Substitutions in a minibinder against a Leptospira STAS domain-containing protein

The target was a STAS domain-containing protein from Leptospira.

Target sequence: MAKLELQGKQGTVRFDNQLLDGYEKVFDEISDYASRGQFQNLILDLTSTRKITSSGVAKLLTLKNLMDHFGVKLEVMNLHPPLLDVLKKFKVDVMLKIRS

Starting binder sequence: SLEDMTLEELVELAKKTKDEKEKVEILKEINRKLEGNEIDPDASETEIEILFAIYELAKELGKDGLREILSDQ

Predicted complex (target, then binder):
């Protein structure tokens, strides 16, 4: 189960399955904490993610827009290189501002 | 109904819709149609266009609409 952890003004979520699906509860927690000014940065740790659905990508893009409303910098980390290659094909790395 | 529309039809409808509540419902249906589909490295240009359209359309929504989309299902 993914869990939102706070350290200072930085939030971190470690996704714990191979697909980026079924995290509606954690997305709601992120939204709630962001609305209360609990963090300035949010890190999505994708160490365990090996595949991604179109719905998962759409949810990440929606999350990006929401974080922009709250002024929270969204960063994606530990993205598996083959998955990064797929996301680059879809320009999702630019949309999410993923940096190597 | 929205369930009977294709992804392309839903995207075009969302672009034309000014009412935020209606746009949110359309985007939720788009997300439901995308569920379970692993992104194929050889995916068609249409899928790329749909994801880009979702990103651009989501920029038009307020915080409440975005939260509703994220918590759907």
């Amino acid at each position: 189960m993914a869990k939102l952890e706070l350290q200072g003004k930085q939030g971190t979520v470690r996704f714990d399955n191979q697909l980026l699906d079924g995290y509606e509860k954690v997305f709601d927690e992120i939204s709630d904490y962001a609305s209360r000014g609990q963090f300035q940065n949010l890190i999505l740790d994708l160490t365990s993610t090996r595949k991604i659905t179109s719905s998962g990508v759409a949810k990440l893009l929606t999350l990006k827009n929401l974080m922009d409303h709250f002024g929270v910098k969204l960063e994606v980390m530990n993205l598996h290189p083959p998955l990064l290659d797929v996301l680059k094909k879809f320009k999702v790395d630019v949309m999410l501002k993923i940096r190597s | 109904s929205l369930e009977d529309m294709t992804l392309e039809e839903l995207v075009e409808l969302a672009k034309k819709t000014k009412d935020e509540k209606e746009k949110v419902e359309i985007l939720k249906e788009i997300n439901r149609k995308l569920e379970g589909n692993e992104i194929d490295p050889d995916a068609s240009e249409t899928e790329i266009e749909i994801l880009f359209a979702i990103y651009e359309l989501a920029k038009e929504l307020g915080k409440d609409g975005l939260r509703e989309i994220l918590s759907d299902q």

All structures and binding effects described here were computed by a prediction model, not measured in a laboratory.

1. The first candidate carried Ile39→Gln + Asp72→Arg. The binder's loop residue Ile39 shared a backbone hydrogen bond with target Ile52 and lay against a patch including Val57, Val86 and Phe90, while Asp72 grazed target Glu24 and Lys59. With both substitutions, the binder was predicted to bind much as before, and neither was kept. Arg72 reached target Glu24, but Gln39 gave up the bond and most of the packing. A new salt bridge from binder Glu35 to target Lys59 may have compensated.

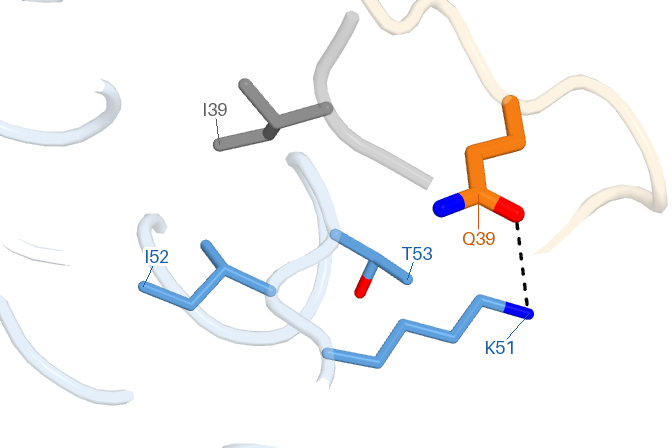
Ile39→Gln with the old binder laid onto the new pose, showing the old side chain in gray, the new in orange, and target Lys51, Ile52 and Thr53 in blue. Dashes in these pictures mark polar contacts in a single prediction; the description keeps to bonds found in a majority of the models.

2. Asn31→Asp + Arg67→Tyr altered a lightly engaged helix 2 residue and a helix 4 arginine that formed a salt bridge with target Asp28. Swapping them in left a weaker predicted binder. Asp31 gained bonds to target Ser55 and Lys59, but Tyr67 merely rested on target Asp28 and Ser31. Losing the arginine's charge pairing probably outweighed the gains.

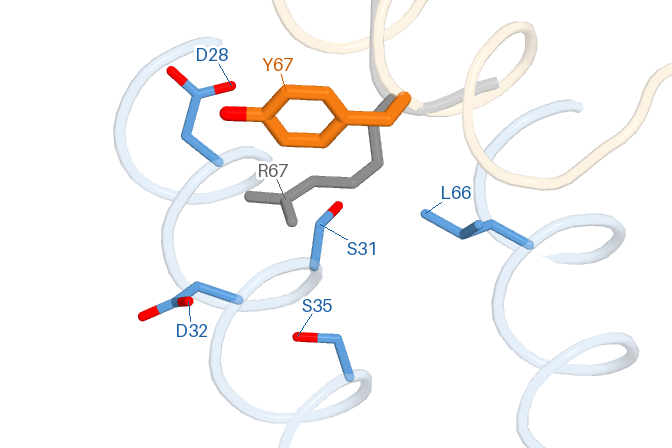
Arg67→Tyr beside target Asp28, Ser31 and Asp32.

3. Next came Leu51→Gln + Leu61→Phe. Leu51, in helix 3, touched target Val57, Ala58 and Phe90, and loop residue Leu61 bonded through its backbone to target His69. The pair severely compromised predicted affinity. The binder could not be placed reliably, so no new contacts could be read. A polar glutamine plausibly suited that hydrophobic patch poorly, though neither substitution was tested alone.

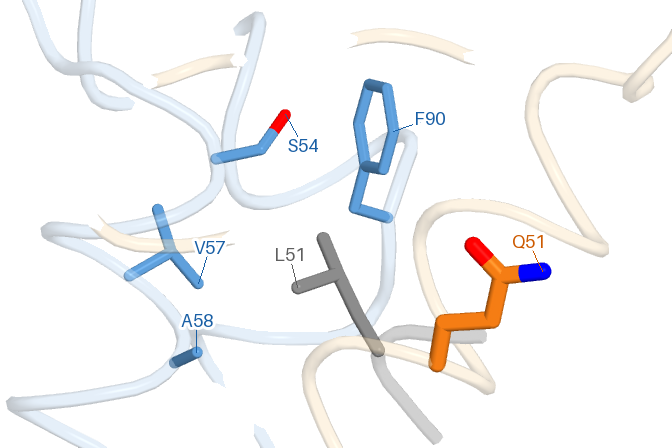
Leu51→Gln laid onto the earlier design's pose, near target Val57, Ala58 and Phe90.

4. In Leu34→Met + Asp40→Asn, the helix 2 leucine had rested on target Ser54 and Ser55, and the loop aspartate had brushed target Phe90. This candidate's computed affinity rose above that of the start, making it the best design so far. Met34 touched the same serines, and Asn40 only skimmed target Val86 and Phe90, so the contacts did not explain the gain.

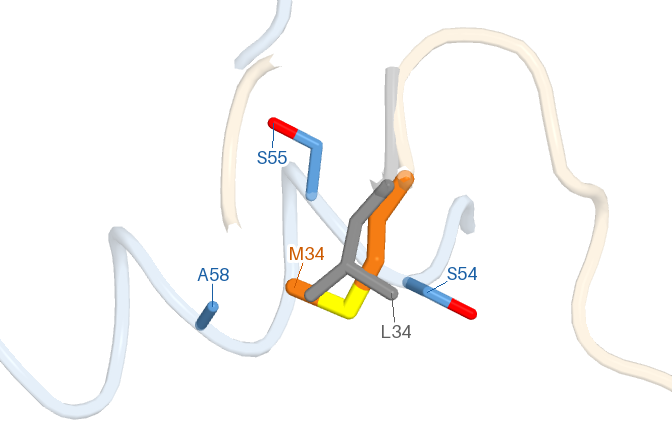
Leu34→Met beside target Ser54, Ser55 and Ala58.

5. Glu47→Gln + Leu70→Ala replaced a helix 3 glutamate near target Phe90 and a helix 4 leucine nestled among target Phe27, Lys59, Thr62, Leu63 and Leu66. The outcome was a predicted loss of binding. Gln47 settled against target Phe90, but Ala70 reached only target Thr62, probably leaving a largely hydrophobic pocket underfilled.

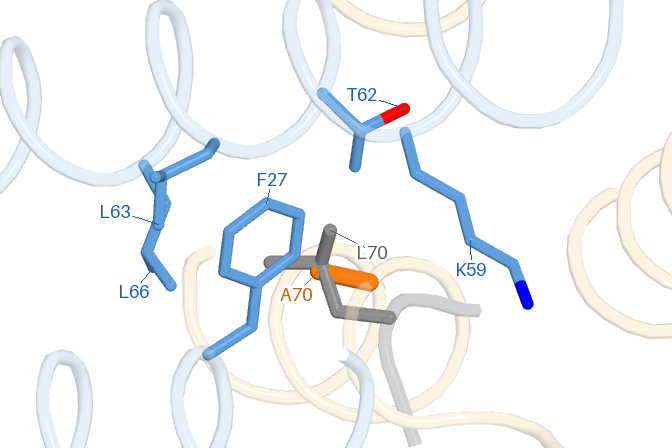
Leu70→Ala among target Phe27, Thr62, Leu63 and Leu66.

6. Met34→Gly + Ser71→Val removed the side chain lying on target Ser54 and Ser55 and enlarged a helix 4 residue that hardly reached target Glu24 and Asp28. With these substitutions, the binder was expected to bind about as before. Gly34 made a backbone hydrogen bond with target Ser55, and Val71 met target Asp28, perhaps offsetting the lost packing.

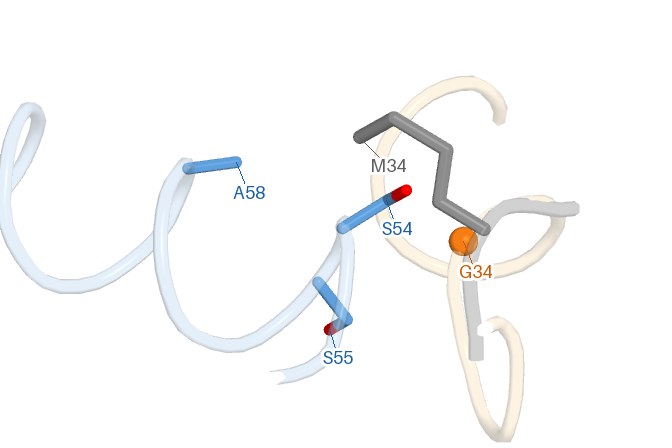
Met34→Gly beside target Ser54 and Ser55.

7. Ile39→Leu + Ser71→Thr changed the same serine, along with the isoleucine lying across target Thr53, Ser54, Val57, Val86 and Phe90. Swapping them in gave a stronger predicted binder, and both were carried forward. Leu39 kept the backbone bond to target Ile52 and leaned on target Ile52, Val86 and Phe90. Thr71 met target Asp28, and binder Arg67 reached target Asp32. A better fit of either the loop or helix 4 could have been responsible.

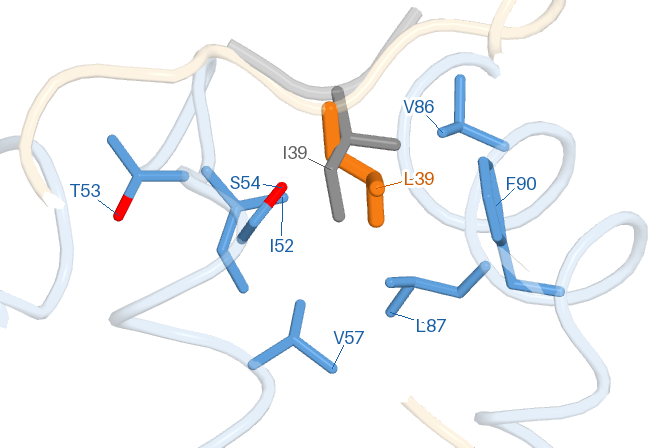
Ile39→Leu among target Ile52, Val86 and Phe90.

8. Lys63→Ser + Ile69→His fell in helix 4, where Lys63 touched target His69 and Phe70, and Ile69 touched target Thr62. The pair sharply reduced modelled affinity. Ser63 retained only target Phe70, while the new histidine hydrogen-bonded to target Thr62. That bond may have been a poor exchange for isoleucine's nonpolar surface, although the shorter serine could also have mattered.

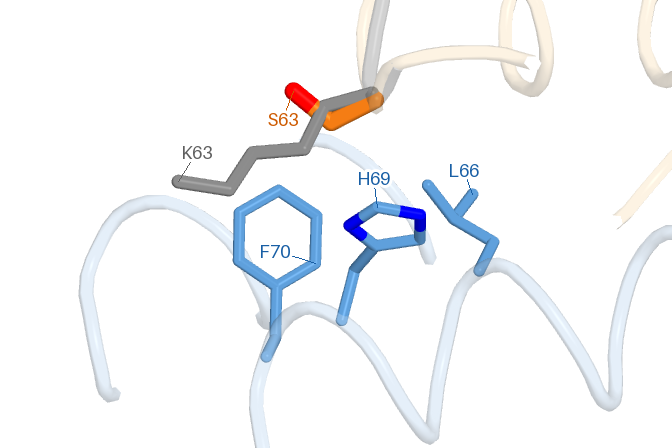
Lys63→Ser beside target Leu66, His69 and Phe70.

9. Tyr55→Phe + Asp72→Ala followed. Tyr55, in helix 3, lay on target Leu61 and Met95 and hydrogen-bonded to the latter's backbone, while Asp72 bonded through its own backbone to target Lys59. Predicted affinity stayed level with the best design so far. Phe55 lost the bond to Met95 but added packing on target Lys64 and Asn65, and Ala72 kept its backbone bond. The ring seemed to matter more than its hydroxyl.

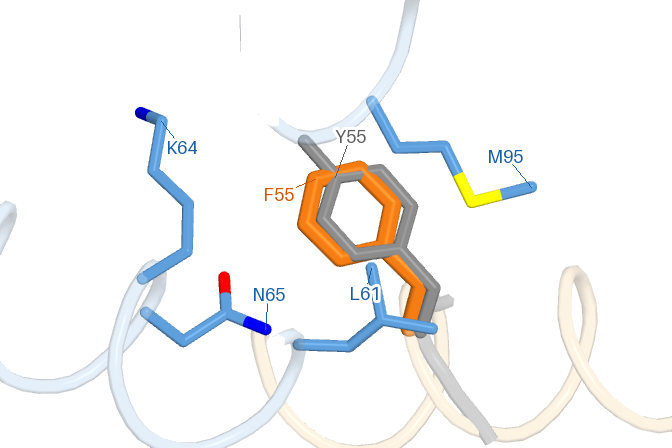
Tyr55→Phe among target Leu61, Lys64, Asn65 and Met95.

10. Lys63→Pro + Asp72→Ala again changed the residues touching target His69 and Phe70 and bonding to target Lys59. The outcome was no real change in predicted binding. All those contacts survived, suggesting that neither charge was needed, and that the histidine or serine's reduced packing explained candidate 8.

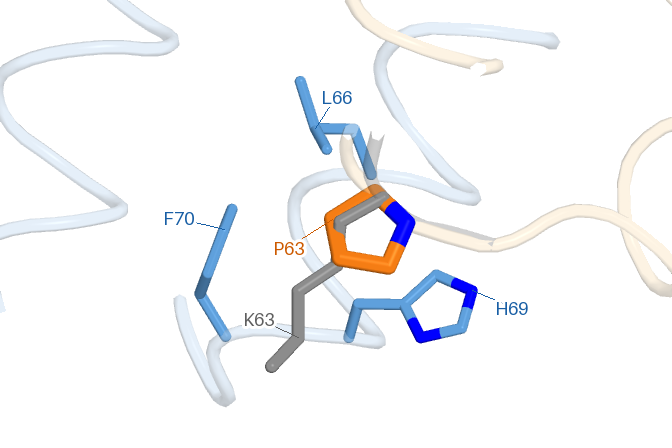
Lys63→Pro beside target His69 and Phe70.

11. Met34→Leu + Asn37→Ile restored the original leucine beside target Ser54 and Ser55 and replaced a loop residue whose backbone bonded to that of Ser54. With both, the binder was predicted to hold the target much as before. Ile37 preserved the bond, as a backbone interaction can, and Leu34 added one to target Ser55. Methionine therefore appeared dispensable here.

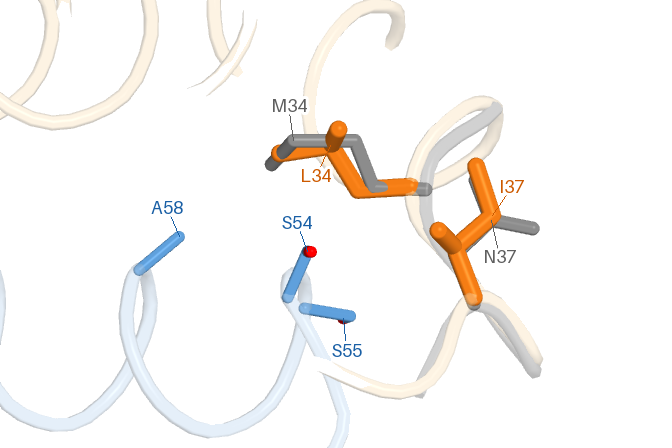
Met34→Leu + Asn37→Ile beside target Ser54 and Ser55.

12. Ala43→Phe + Lys59→Ser involved a loop alanine against target Phe90 and a helix 3 lysine grazing target Asn65. Swapping them in left an equally good predicted binder. Phe43 found no consistent contact and Ser59 stayed marginal, so the added ring apparently had little to offer.

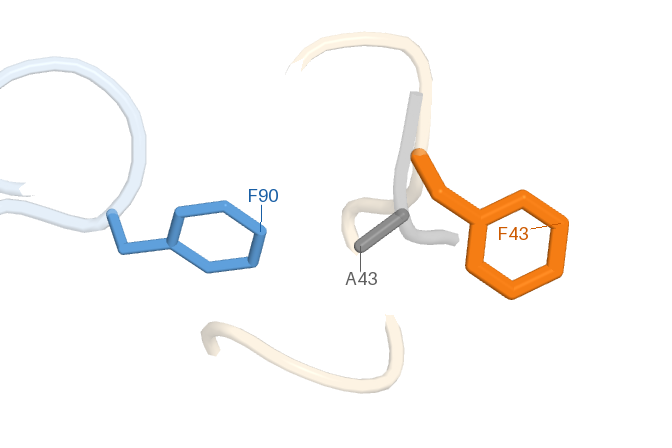
Ala43→Phe with target Phe90.

13. In Glu38→Asp + Asp72→Asn, the loop glutamate had rested on target Lys51, and the aspartate's backbone had bonded to target Lys59. The pair compromised predicted affinity. Asp38 gained a salt bridge with target Lys51, while Asn72 lost the backbone bond and only skimmed target Glu24. That loss may have contributed, but the contacts gave no firm explanation.

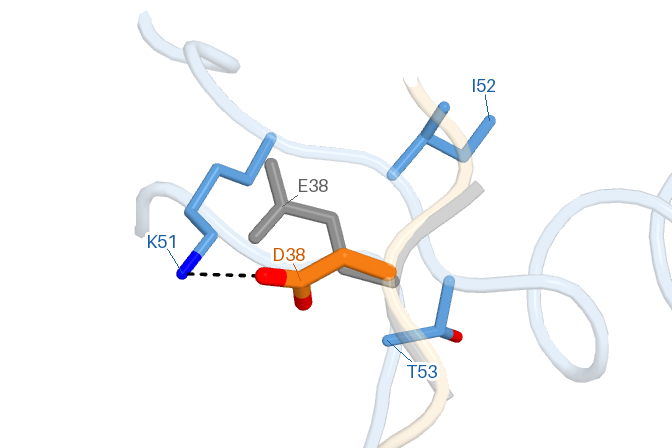
Glu38→Asp beside target Lys51, Ile52 and Thr53.

14. Glu38→Leu + Thr71→Asn replaced residues lying on target Lys51 and Asp28, respectively. Computed affinity remained level with the best design so far. Both contacts persisted, although binder Arg67 no longer reached target Asp32. Position 38 apparently needed no negative charge, despite facing a lysine.

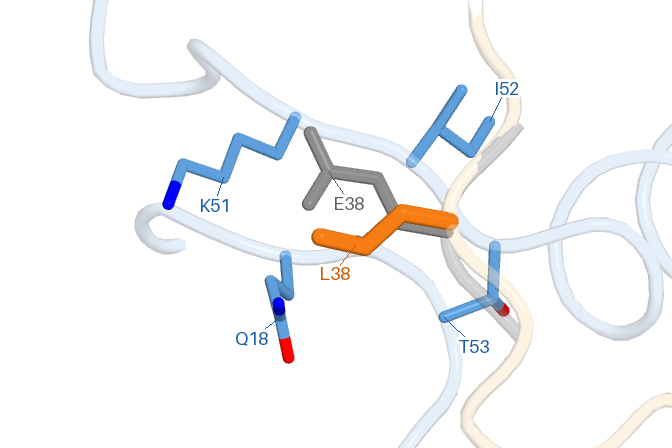
Glu38→Leu near target Gln18 and Lys51.

15. Leu39→Pro + Ile69→Met changed the leucine bonded to the backbone of target Ile52 and the isoleucine on target Thr62. The outcome was a loss of modelled binding. Both new residues still packed, but the bond to Ile52 vanished, as did the one from binder Asp72 to target Lys59. Proline's lack of an amide hydrogen may have hurt, yet candidate 1 had tolerated losing the Ile52 bond, so Met69 remained a suspect too.

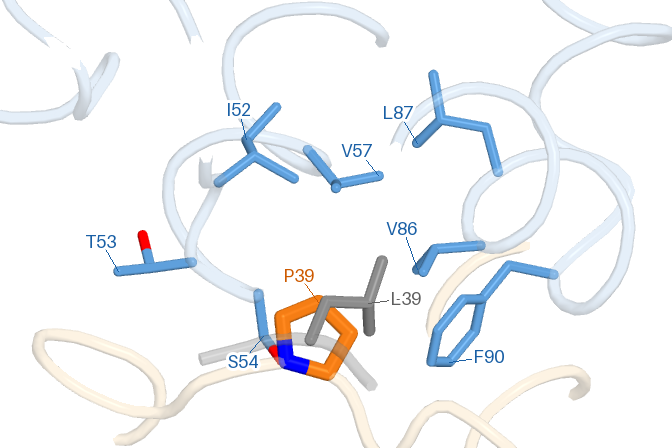
Leu39→Pro among target Ile52, Thr53, Val86 and Phe90.

16. Leu66→Phe + Leu70→Gln altered two helix 4 leucines, the first against target Thr62, Asn65, Leu66 and His69, the second in the pocket by target Phe27. With these substitutions, the binder was predicted to bind far less avidly. No dependable binding arrangement emerged. Crowding by phenylalanine or burial of glutamine could have been responsible, the latter fitting candidate 5's hint that the pocket favored a sizable nonpolar group.

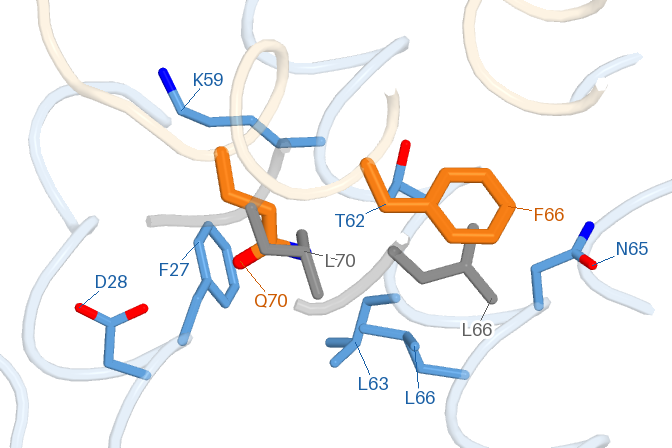
Leu66→Phe + Leu70→Gln near target Phe27, Thr62, Leu63 and Leu66.

17. Gly36→Leu + Ala58→Asn enlarged a loop glycine grazing target Thr53 and a helix 3 alanine against target Asn65. Swapping them in produced a weaker predicted binder. Leu36 made no stable contact, while Asn58 added a hydrogen bond to target Thr62. The contacts did not explain the decline, though the loop may have needed glycine's flexibility.

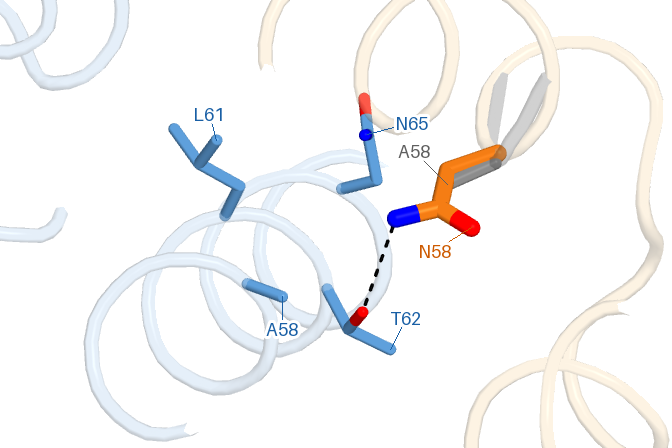
Ala58→Asn beside target Leu61, Thr62 and Asn65.

18. Glu47→Leu + Ile48→Lys changed neighbors in helix 3 that both touched target Phe90, with Glu47 also hydrogen-bonding to target Ser54. Predicted affinity rose above the best design so far, and both were kept. Leu47 packed against target Ser54 and Phe90, and Lys48 still touched that ring, although binder Leu51 and Phe52 lost contact with target Phe90 and Met95, respectively. Replacing a carboxylate beside an aromatic ring may have helped, but the lysine's share was unresolved.

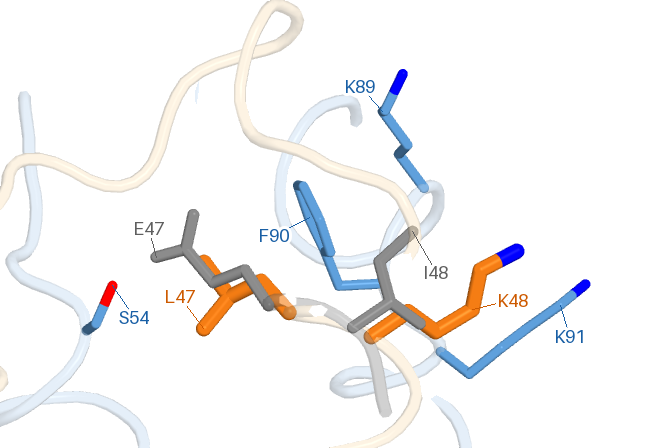
Glu47→Leu + Ile48→Lys near target Ser54, Lys89 and Phe90.

19. Leu39→Val + Ala43→Trp replaced the leucine on target Ile52, Val86 and Phe90 and the alanine beside that same ring. The pair lowered predicted affinity. Val39 kept those contacts and the backbone bond while adding target Thr53 and Ser54, and Trp43 lay on target Ser54 and Phe90. The contacts alone did not account for the loss, though the altered shapes may have strained the loop.

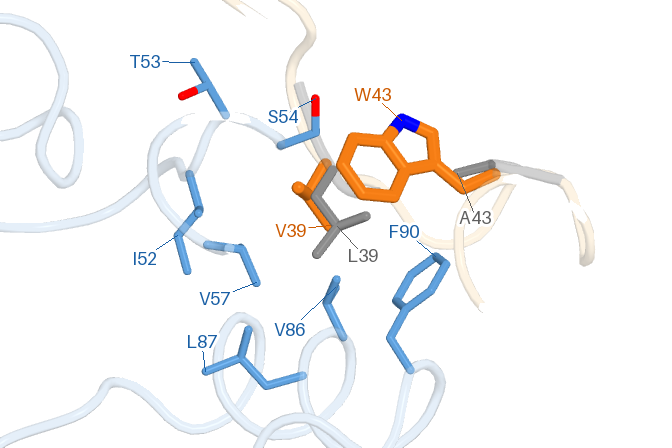
Leu39→Val + Ala43→Trp among target Ile52, Ser54, Val86 and Phe90.

Candidate 18 was the best overall and was predicted to bind far better than the start, with a confidently modelled interface. It carried Leu34→Met + Ile39→Leu + Asp40→Asn + Glu47→Leu + Ile48→Lys + Ser71→Thr.

Final binder sequence: SLEDMTLEELVELAKKTKDEKEKVEILKEINRKMEGNELNPDASETLKEILFAIYELAKELGKDGLREILTDQ

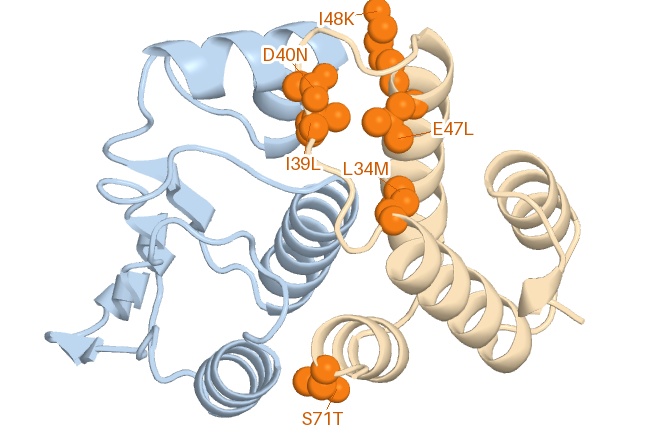
The final complex, with the target in pale blue, the binder in pale orange and side chains differing from the start as orange spheres.

Against this target, the predictions favored nonpolar packing: binder leucines at 39 and 47 around target Phe90, at 51 on target Val57, and at 66 and 70 along the target helix bearing Thr62. They were also consistent with keeping isoleucine at binder position 69, an aromatic ring at 55 against target Leu61 and Met95, and arginine at 67 paired with target Asp28. Backbone bonds from binder positions 37 and 39 to target Ser54 and Ile52 held the loop, while binder positions 34, 38 and 71 accepted varied side chains.

The predictions disfavored candidates with polar residues at binder positions 51, 69 or 70, alanine at 70, tyrosine at 67, or proline or valine at 39, and an extra salt bridge or hydrogen bond was no assurance of a gain. Because substitutions always came in pairs, each single-position preference remained an inference.